The surface that the nanobody covered on its target, a DUF6894 family protein from Acetobacteraceae, combined a helical stretch with neighbouring strand and loop residues. All the structures and outcomes described here were computed, and none was measured in an experiment.

Target sequence: MPRFFFDIDDGETQSTDEEGTELLDGEAASREATSVLPEIARNRRLGGNRRDLTCDVRNGGGQVIFTTSLSQVGRWLKQPLQEVS

Starting nanobody sequence: QVQLVETGGGLVQTGGSLRLSCKASGRTDDIFAMGWFRQAPGKERDFVAKIRWASGRTTYADSVKGRFTISRDNASNMVYLLMNNLKPEDTAVYYCAAHVSFTFLSTSEKAVDYWGQGTQVTVSS

The predicted pose of the binder on its target:
Amino acid sequence: MPRFFFDIDDGETQSTDEEGTELLDGEAASREATSVLPEIARNRRLGGNRRDLTCDVRNGGGQVIFTTSLSQVGRWLKQPLQEVS
Amino acid sequence: QVQLVETGGGLVQTGGSLRLSCKASGRTDDIFAMGWFRQAPGKERDFVAKIRWASGRTTYADSVKGRFTISRDNASNMVYLLMNNLKPEDTAVYYCAAHVSFTFLSTSEKAVDYWGQGTQVTVSS
């Protein structure tokens, strides 16, 4: 099976995939990239009230063939209450 | 910061079954995936199976598909490997593995962030 490489950027850290993953084809690789971003978002707190995650899929020739992103934006509509002891 | 402890290895006859368990402790909130590798004497450490922690999606090496089943219990931080229809070529030290970095899609041993100490599985003819 062909090998694909998943480079991930969470706005603070950029990870370059040097090992790669064997998958059926580029369509399978695109689905894999799309599925992984919510899993990363679940476990990561990004700076401020915004999360911007990007995954680029590279083929064996080093070409980026697919990119996907996930953005989460939160904001306060009222200031949080001051902590009371 | 993640510690992994395997249990369940042993001696079993060809065609038999074993269930390996791995308990994760420490900073387990960071885990993206857990899985199993194995190493026979004189051989490289080979991928066996992996489960993605959030989704439960599994990946298996071709040599074990249909015979081995990986599962997890998120509440107890446990991962299990049920090994059925064991063959002599399954004889190896089995290592629990954890991924806490973005490399958790990879099946390469180089992508593993934490290892257990290993448990011996011996399959006799």
């Amino acid at each position: 099976m062909p090998r694909f490489f998943f480079d991930i950027d969470d706005g603070e850290t950029q990870s370059t995939d040097e090992e790669g993953t064997e998958l059926l084809d580029g369509e399978a690789a695109s689905r894999e990239a799309t599925s992984v971003l919510p899993e990363i978002a679940r476990n990561r707190r990004l700076g401020g009230n915004r999360r911007d995650l990007t995954c680029d899929v590279r083929n064996g020739g080093g070409q980026v063939i697919f990119t996907t992103s996930l953005s989460q934006v939160g904001r306060w509509l009222k200031q949080p209450l001051q902590e009371v002891s | 910061q993640v510690q992994l402890v395997e249990t369940g290895g042993g001696l079993v006859q060809t065609g038999g079954s074993l269930r390996l368990s791995c308990k994760a402790s420490g900073r387990t909130d960071d885990i993206f995936a857990m899985g199993w590798f194995r190493q026979a004497p004189g051989k490289e450490r080979d991928f066996v199976a992996k489960i993605r922690w959030a989704s439960g999606r599994t990946t298996y090496a071709d040599s074990v598909k249909g015979r081995f089943t990986i599962s997890r219990d998120n509440a107890s931080n446990m991962v299990y490997l049920l090994m059925n229809n064991l063959k002599p070529e399954d004889t190896a030290v089995y290592y629990c593995a954890a991924h806490v970095s973005f490399t958790f899609l990879s099946t390469s041993e180089k992508a593993v962030d934490y290892w257990g100490q290993g448990t011996q599985v011996t399959v006799s003819s």

Residues are numbered sequentially along each chain, not by an antibody scheme. Substitutions were always made in the binder's current lead, initially the starting nanobody.

## Trial 1

Alanine 33 to tyrosine, arginine 52 to leucine, leucine 105 to arginine and threonine 107 to asparagine were combined. Ala33 and Thr107 had no steady contacts, Arg52 formed salt bridges with target Glu32 and Glu39, and Leu105 rested against target Phe6 and Val36.

The variant was predicted to be a far worse binder than the current lead. It could not be placed reliably, perhaps because it removed a paired charge and put another against a hydrophobic patch.

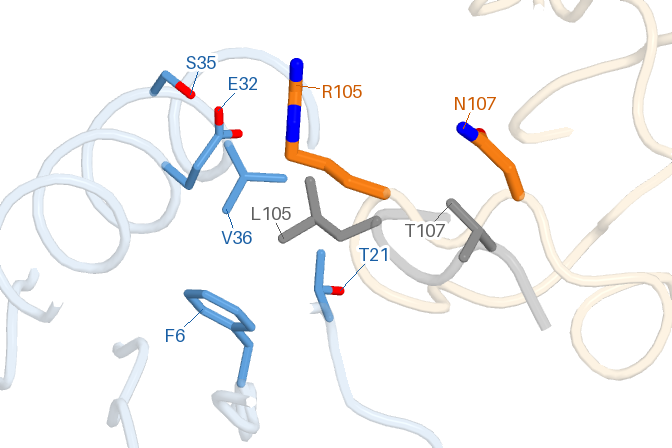
Leucine 105 to arginine and threonine 107 to asparagine near target Phe6 and Val36, with old side chains gray, new ones orange and target residues blue. Here and below, any dashes link polar atoms that lie close in one sampled model; only those that persist from model to model count as bonds in the text.

## Trial 2

The substitutions were isoleucine 31 to leucine, serine 101 to tyrosine, phenylalanine 102 to histidine and serine 108 to histidine. Ile31's backbone hydrogen-bonded to target Asn43, Ser101 had no steady partner, Phe102 lay against target Ile8, Asp10, Ser15 and Ile40, and Ser108 hydrogen-bonded to target Glu19.

This variant was expected to bind less tightly than the current lead. Its placement was uncertain, though polar histidine may have suited the two target isoleucines poorly.

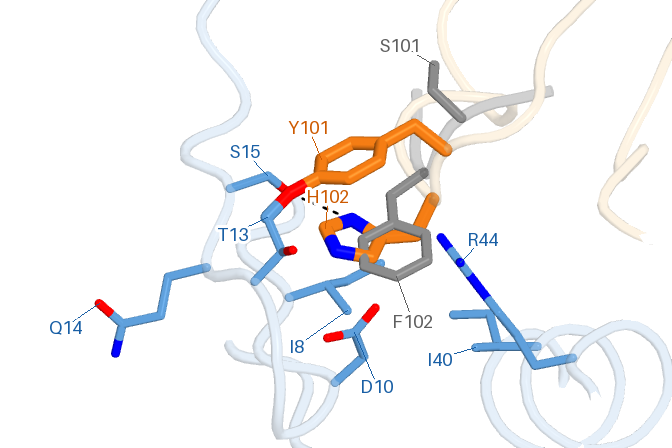
Phenylalanine 102 to histidine and serine 101 to tyrosine near target Ile8, Asp10 and Ile40.

## Trial 3

Serine 55 to aspartate and arginine 57 to valine replaced a hydrogen bond donor to target Glu39 and a salt bridge partner of target Glu32.

Predicted binding fell sharply, and no dependable complex emerged. Both changes made the binder more negative opposite acidic residues, suggesting repulsion.

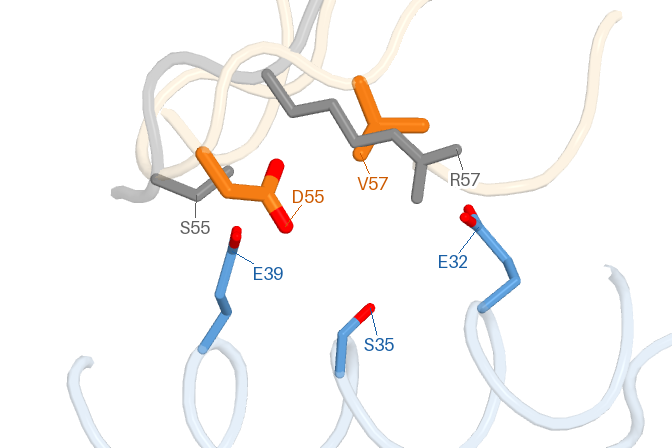
Serine 55 to aspartate and arginine 57 to valine near target Glu32 and Glu39.

## Trial 4

Valine 100 to asparagine accompanied phenylalanine 102 to tyrosine. Val100's backbone hydrogen-bonded to target Arg44, while Phe102 sat among target Ile8, Asp10, Ser15 and Ile40.

The computed affinity exceeded that of the current lead, and both substitutions were kept. Asn100 only grazed Arg44, but Tyr102 preserved the ring's packing and added a hydrogen bond to Asp10. Its hydroxyl plausibly suited this partly polar site, although the two changes were not separated.

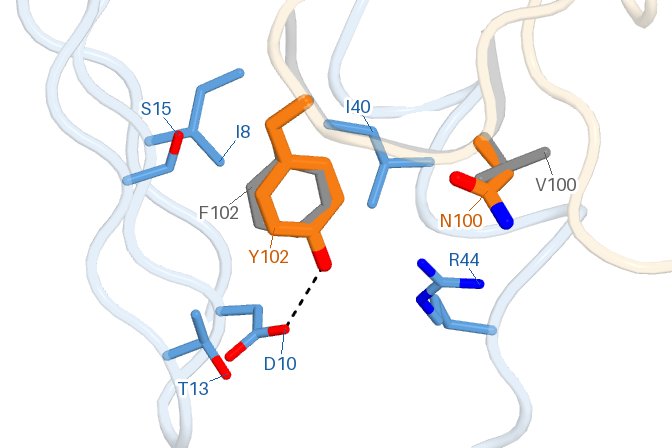
Phenylalanine 102 to tyrosine and valine 100 to asparagine near target Asp10, Ile40 and Arg44.

## Trial 5

Phenylalanine 32 to leucine was paired with serine 106 to threonine. Phe32 leaned on target Ile40, Asn43 and Arg44, and Ser106 brushed target Glu19, Gly20 and Thr21.

By the model's reckoning, this was a stronger binder, and it became the current lead. Leu32 touched only Asn43, but binder Asp30 now engaged Arg44, possibly using room freed by the ring. Thr106 packed against Glu19 and hydrogen-bonded to Gly20's backbone.

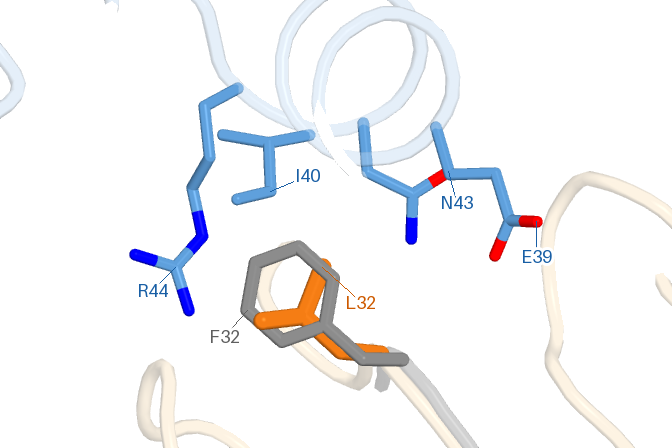
Phenylalanine 32 to leucine near target Ile40, Asn43 and Arg44.

## Trial 6

This trial combined aspartate 30 to arginine, tyrosine 102 to phenylalanine, phenylalanine 104 to tyrosine and threonine 106 to tryptophan. Asp30 paired with target Arg44, Tyr102 and Thr106 hydrogen-bonded to target Asp10 and Gly20, and Phe104 covered target Val36 and Ile40.

The result was predicted to be a much poorer binder than the current lead, with no trustworthy placement. Setting arginine opposite Arg44 was one plausible cause.

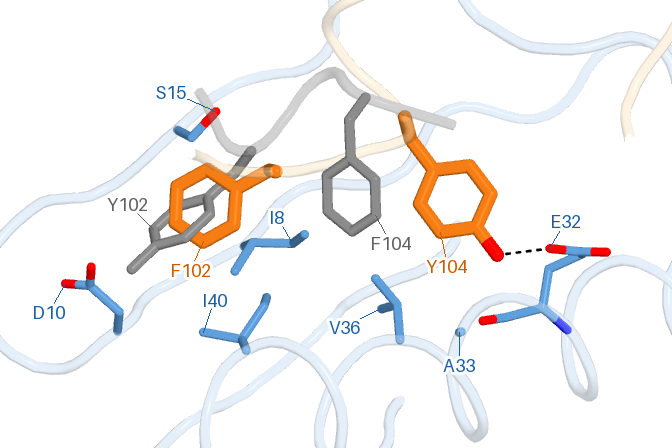
Tyrosine 102 to phenylalanine and phenylalanine 104 to tyrosine near target Asp10, Val36 and Ile40.

## Trial 7

Serine 55 to histidine and serine 108 to tyrosine altered residues hydrogen-bonded to target Glu39 and Glu19, respectively.

The variant was expected to bind far less tightly than the current lead. No reliable arrangement was found, but tyrosine may have been too bulky beside Glu19.

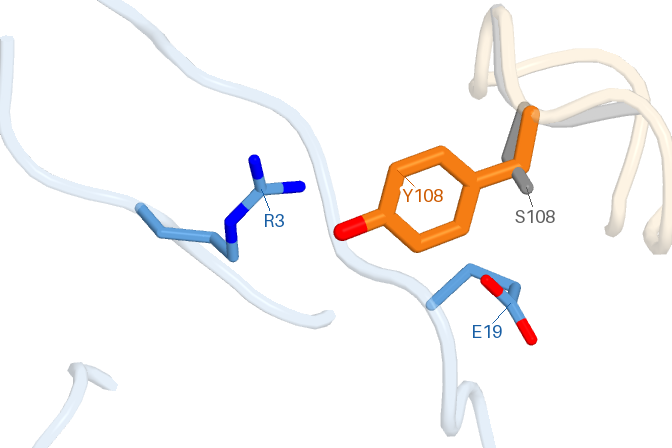
Serine 108 to tyrosine, overlaid on the earlier pose near target Arg3 and Glu19.

## Trial 8

Tyrosine 102 to phenylalanine and threonine 106 to serine restored two starting residues. The outgoing pair hydrogen-bonded to target Asp10 and Gly20.

Modelled binding dropped steeply. Phe102 still packed and Ser106 hydrogen-bonded to target Glu19, but both earlier bonds vanished, and binder Asp30 lost contacts with target Arg44. A hydroxyl and a methyl group apparently helped, between them, to seat the wider interface.

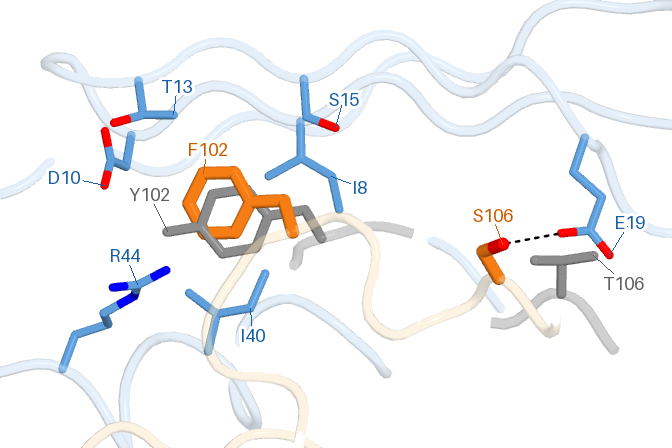
Tyrosine 102 to phenylalanine and threonine 106 to serine near target Asp10 and Glu19.

## Trial 9

The substitutions were isoleucine 31 to tyrosine, serine 101 to alanine, tyrosine 102 to histidine and leucine 105 to valine. On the target, Ile31 contacted Asn43, Ser101 skimmed Arg44, Tyr102 occupied the site around Ile8 and Asp10, and Leu105 met Phe6 and Val36.

The predicted affinity trailed the current lead's by a wide margin. The complex was unresolved, though smaller side chains at 102 and 105 may have left gaps.

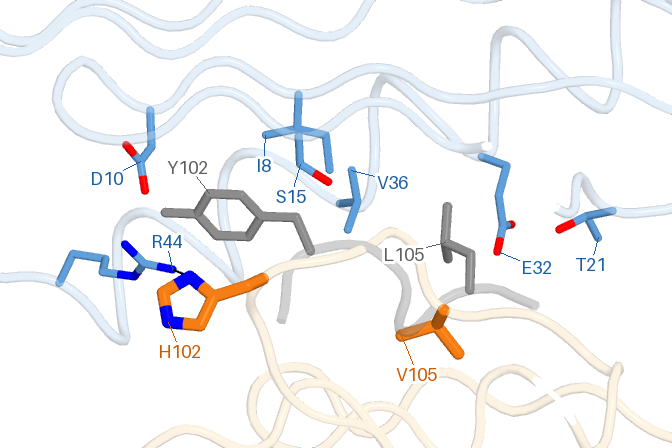
Tyrosine 102 to histidine and leucine 105 to valine near target Ile8, Asp10 and Val36.

## Trial 10

Leucine 32 to proline, arginine 52 to aspartate, phenylalanine 104 to tyrosine and threonine 106 to serine came together. On the target, Leu32 touched Asn43, Arg52 bridged Glu32 and Glu39, Phe104 covered Val36 and Ile40, and Thr106 met Glu19 and Gly20.

The model judged this a far weaker binder than the current lead and could not position it confidently. Reversing the charge facing two glutamates probably contributed.

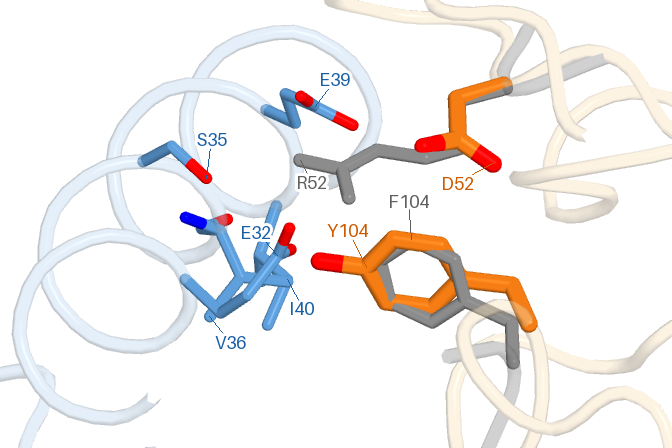
Phenylalanine 104 to tyrosine and arginine 52 to aspartate, overlaid on the earlier pose near target Glu32, Val36 and Glu39.

## Trial 11

Aspartate 30 to asparagine and leucine 105 to valine changed the partners of target Arg44 and of target Phe6 and Val36.

The variant was predicted to be a much worse binder than the current lead, and its placement was doubtful. Though conservative, the changes removed a salt bridge's charge and shortened a hydrophobic side chain, and either could have mattered.

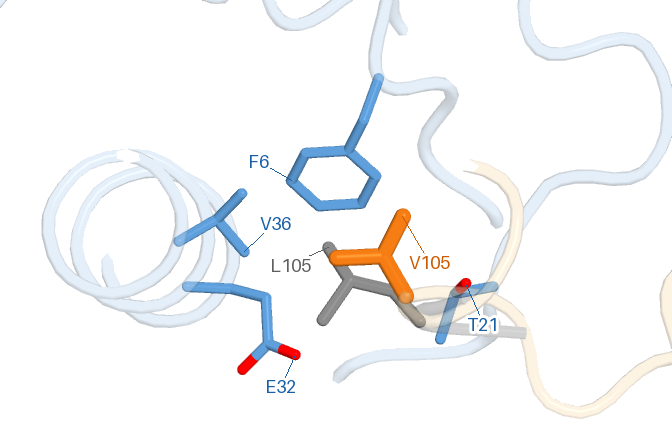
Leucine 105 to valine near target Phe6 and Val36.

## Trial 12

Serine 55 to aspartate returned alongside threonine 103 to isoleucine. Ser55 hydrogen-bonded to target Glu39, while Thr103 lightly touched target Ser15 and Asp17.

Binding was expected to be far looser than the current lead's. Without a credible complex, repulsion between Asp55 and Glu39 remained an inference, consistent with trial 3.

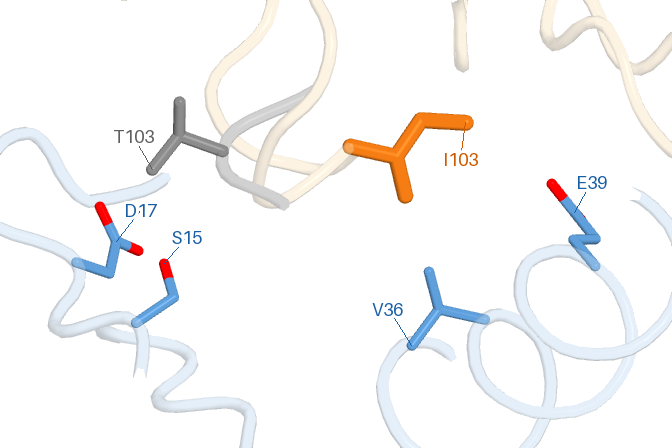
Threonine 103 to isoleucine, overlaid on the earlier pose near target Ser15 and Asp17.

## Trial 13

Arginine 52 to leucine and tyrosine 102 to asparagine replaced the bridge to target Glu32 and Glu39 and the ring against target Ile8 and Ile40.

Computed binding declined greatly, leaving no convincing pose. Leucine could not pair with glutamates, and asparagine was probably too small to replace the ring.

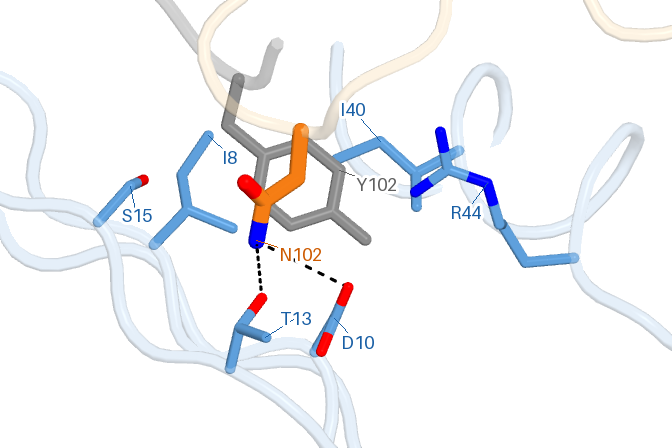
Tyrosine 102 to asparagine near target Ile8, Asp10 and Ile40.

## Trial 14

Alanine 54 to glycine accompanied serine 108 to glycine. Ala54 touched target Glu39 and Arg42, and Ser108 hydrogen-bonded to target Glu19.

The modelled affinity fell well short of the current lead's. Both glycines made backbone hydrogen bonds, to Arg42 and Glu19, but the packing disappeared, and binder Thr106 and Lys110 lost contacts too. Added flexibility may have loosened the loops.

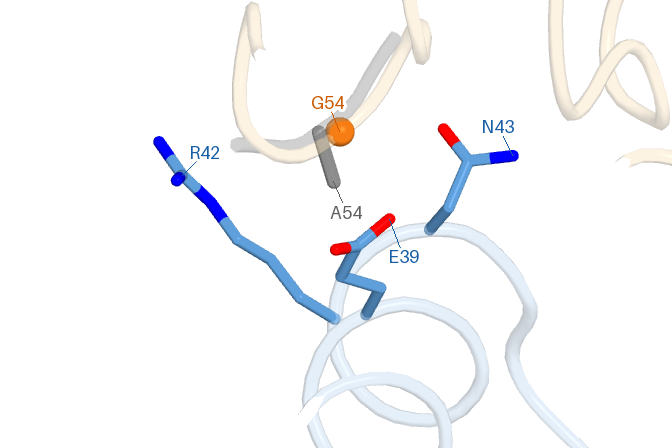
Alanine 54 to glycine near target Glu39, Arg42 and Asn43.

## Trial 15

Arginine 57 to serine was joined by tyrosine 102 to glutamine. Arg57 engaged target Glu32 and Ser35, and Tyr102 filled the site around target Ile8 and Asp10.

By the model's estimate, this was a much weaker binder than the current lead. It had no settled placement, plausibly because it gave up both a salt bridge and aromatic packing.

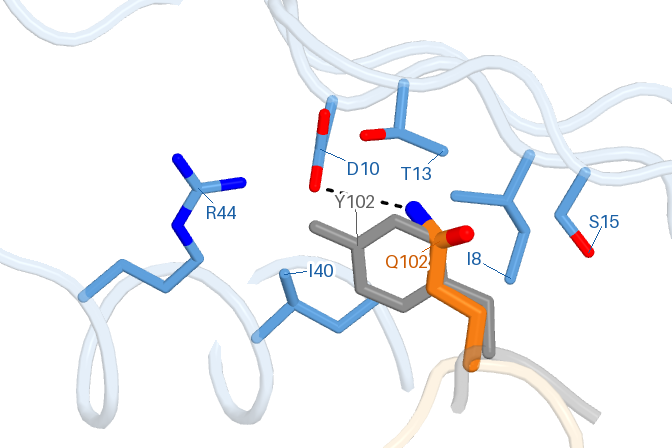
Tyrosine 102 to glutamine near target Ile8, Asp10 and Ile40.

## Trial 16

This trial combined aspartate 30 to glutamate, arginine 57 to threonine, tyrosine 102 to methionine and alanine 111 to threonine. The outgoing residues respectively paired with target Arg44, paired with Glu32, hydrogen-bonded to Asp10 and grazed Glu19.

The variant was predicted to be a far poorer binder than the current lead. Glu30 bonded through its backbone to target Asn43 instead, Thr57 scarcely reached Glu32, and Thr111 had no steady contact. Met102 packed without the hydrogen bond, so packing apparently could not offset the lost polar links.

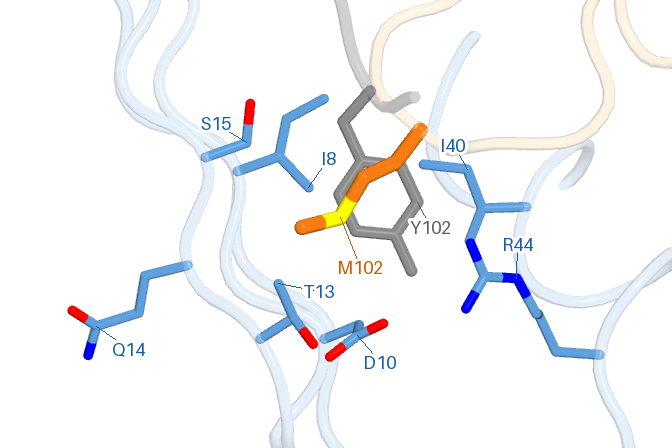
Tyrosine 102 to methionine near target Ile8, Asp10 and Ile40.

## Trial 17

The substitutions were isoleucine 31 to valine, alanine 54 to glutamate, serine 55 to phenylalanine and threonine 103 to histidine. On the target, Ile31's backbone bonded to Asn43, Ala54 touched Glu39 and Arg42, Ser55 bonded to Glu39, and Thr103 brushed Ser15 and Asp17.

This variant was expected to bind more tightly, and it became the current lead. Val31 kept the backbone bond, while Glu54 formed a salt bridge with Arg42 and a hydrogen bond to Asn43. Phe55 lay across target Pro38, Glu39 and Arg42, and His103 hydrogen-bonded to target Ser15 and the Thr16 backbone. Together these gains probably outweighed the hydrogen bonds lost from binder positions 52 and 55.

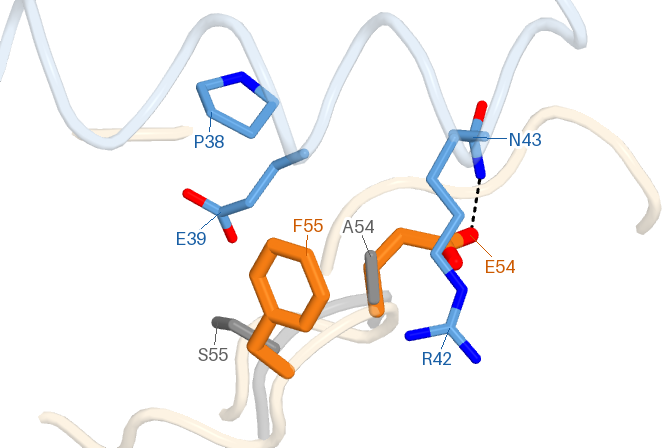
Alanine 54 to glutamate and serine 55 to phenylalanine near target Pro38, Glu39, Arg42 and Asn43.

## Trial 18

Aspartate 30 to tyrosine, glutamate 54 to alanine, histidine 103 to serine and leucine 105 to arginine were combined. Asp30 and Glu54 paired with target Arg44 and Arg42, His103 bonded to target Ser15 and Thr16, and Leu105 met target Phe6 and Val36.

Predicted binding went down sharply. The binder shifted, both salt bridges to the target arginines disappeared, and Ser103 had no steady partner. Arg105 reached target Glu32 and Glu39, but binder Arg52 lost its bridge to Glu32, suggesting competition for the same charge.

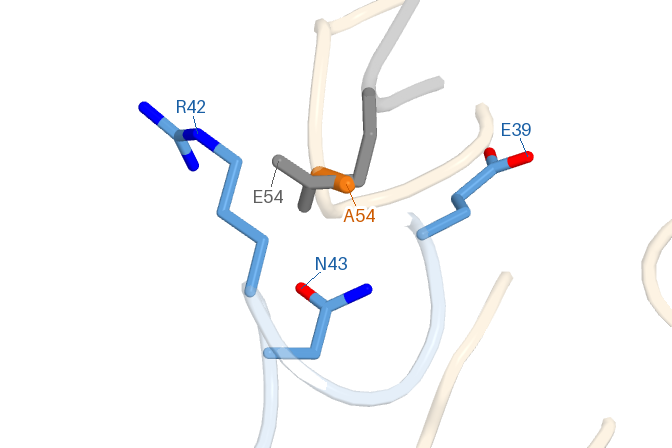
Glutamate 54 to alanine near target Glu39, Arg42 and Asn43.

## What the predictions favored

The best design came from trial 17 and retained the substitutions of trials 4 and 5. Its interface was modelled with confidence, and its predicted binding far exceeded the starting nanobody's.

Final sequence: QVQLVETGGGLVQTGGSLRLSCKASGRTDDVLAMGWFRQAPGKERDFVAKIRWEFGRTTYADSVKGRFTISRDNASNMVYLLMNNLKPEDTAVYYCAAHNSYHFLTTSEKAVDYWGQGTQVTVSS

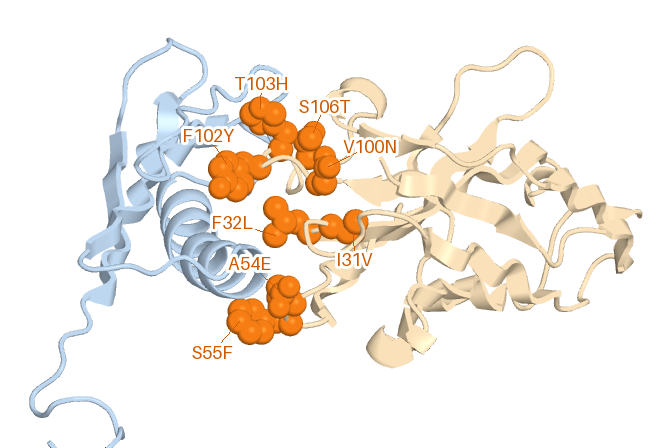
The final complex, with the target pale blue, the binder pale orange and side chains that differ from the start as orange spheres.

The predictions favored a hydrophobic centre in the binder's CDR3, with Phe104 and Leu105 covering target Phe6, Val36 and Ile40, and Tyr102 supplying both a ring and a hydrogen bond to target Asp10. Binder His103, Thr106 and Ser108 provided hydrogen bonds along the target loop from Ser15 to Gly20.

Along the helix, they favored complementary charges: binder Arg52 facing target Glu32 and Glu39, Glu54 facing Arg42, and Asp30 facing Arg44, with Phe55 adding nonpolar contact. Because substitutions always came in groups, each preference was an inference. The changes to avoid appeared to be removing binder Arg52 or Arg57, placing aspartate at 52 or 55, replacing Asp30 or Tyr102, shortening or charging Leu105, and exchanging Ser108 for glycine or a bulky ring.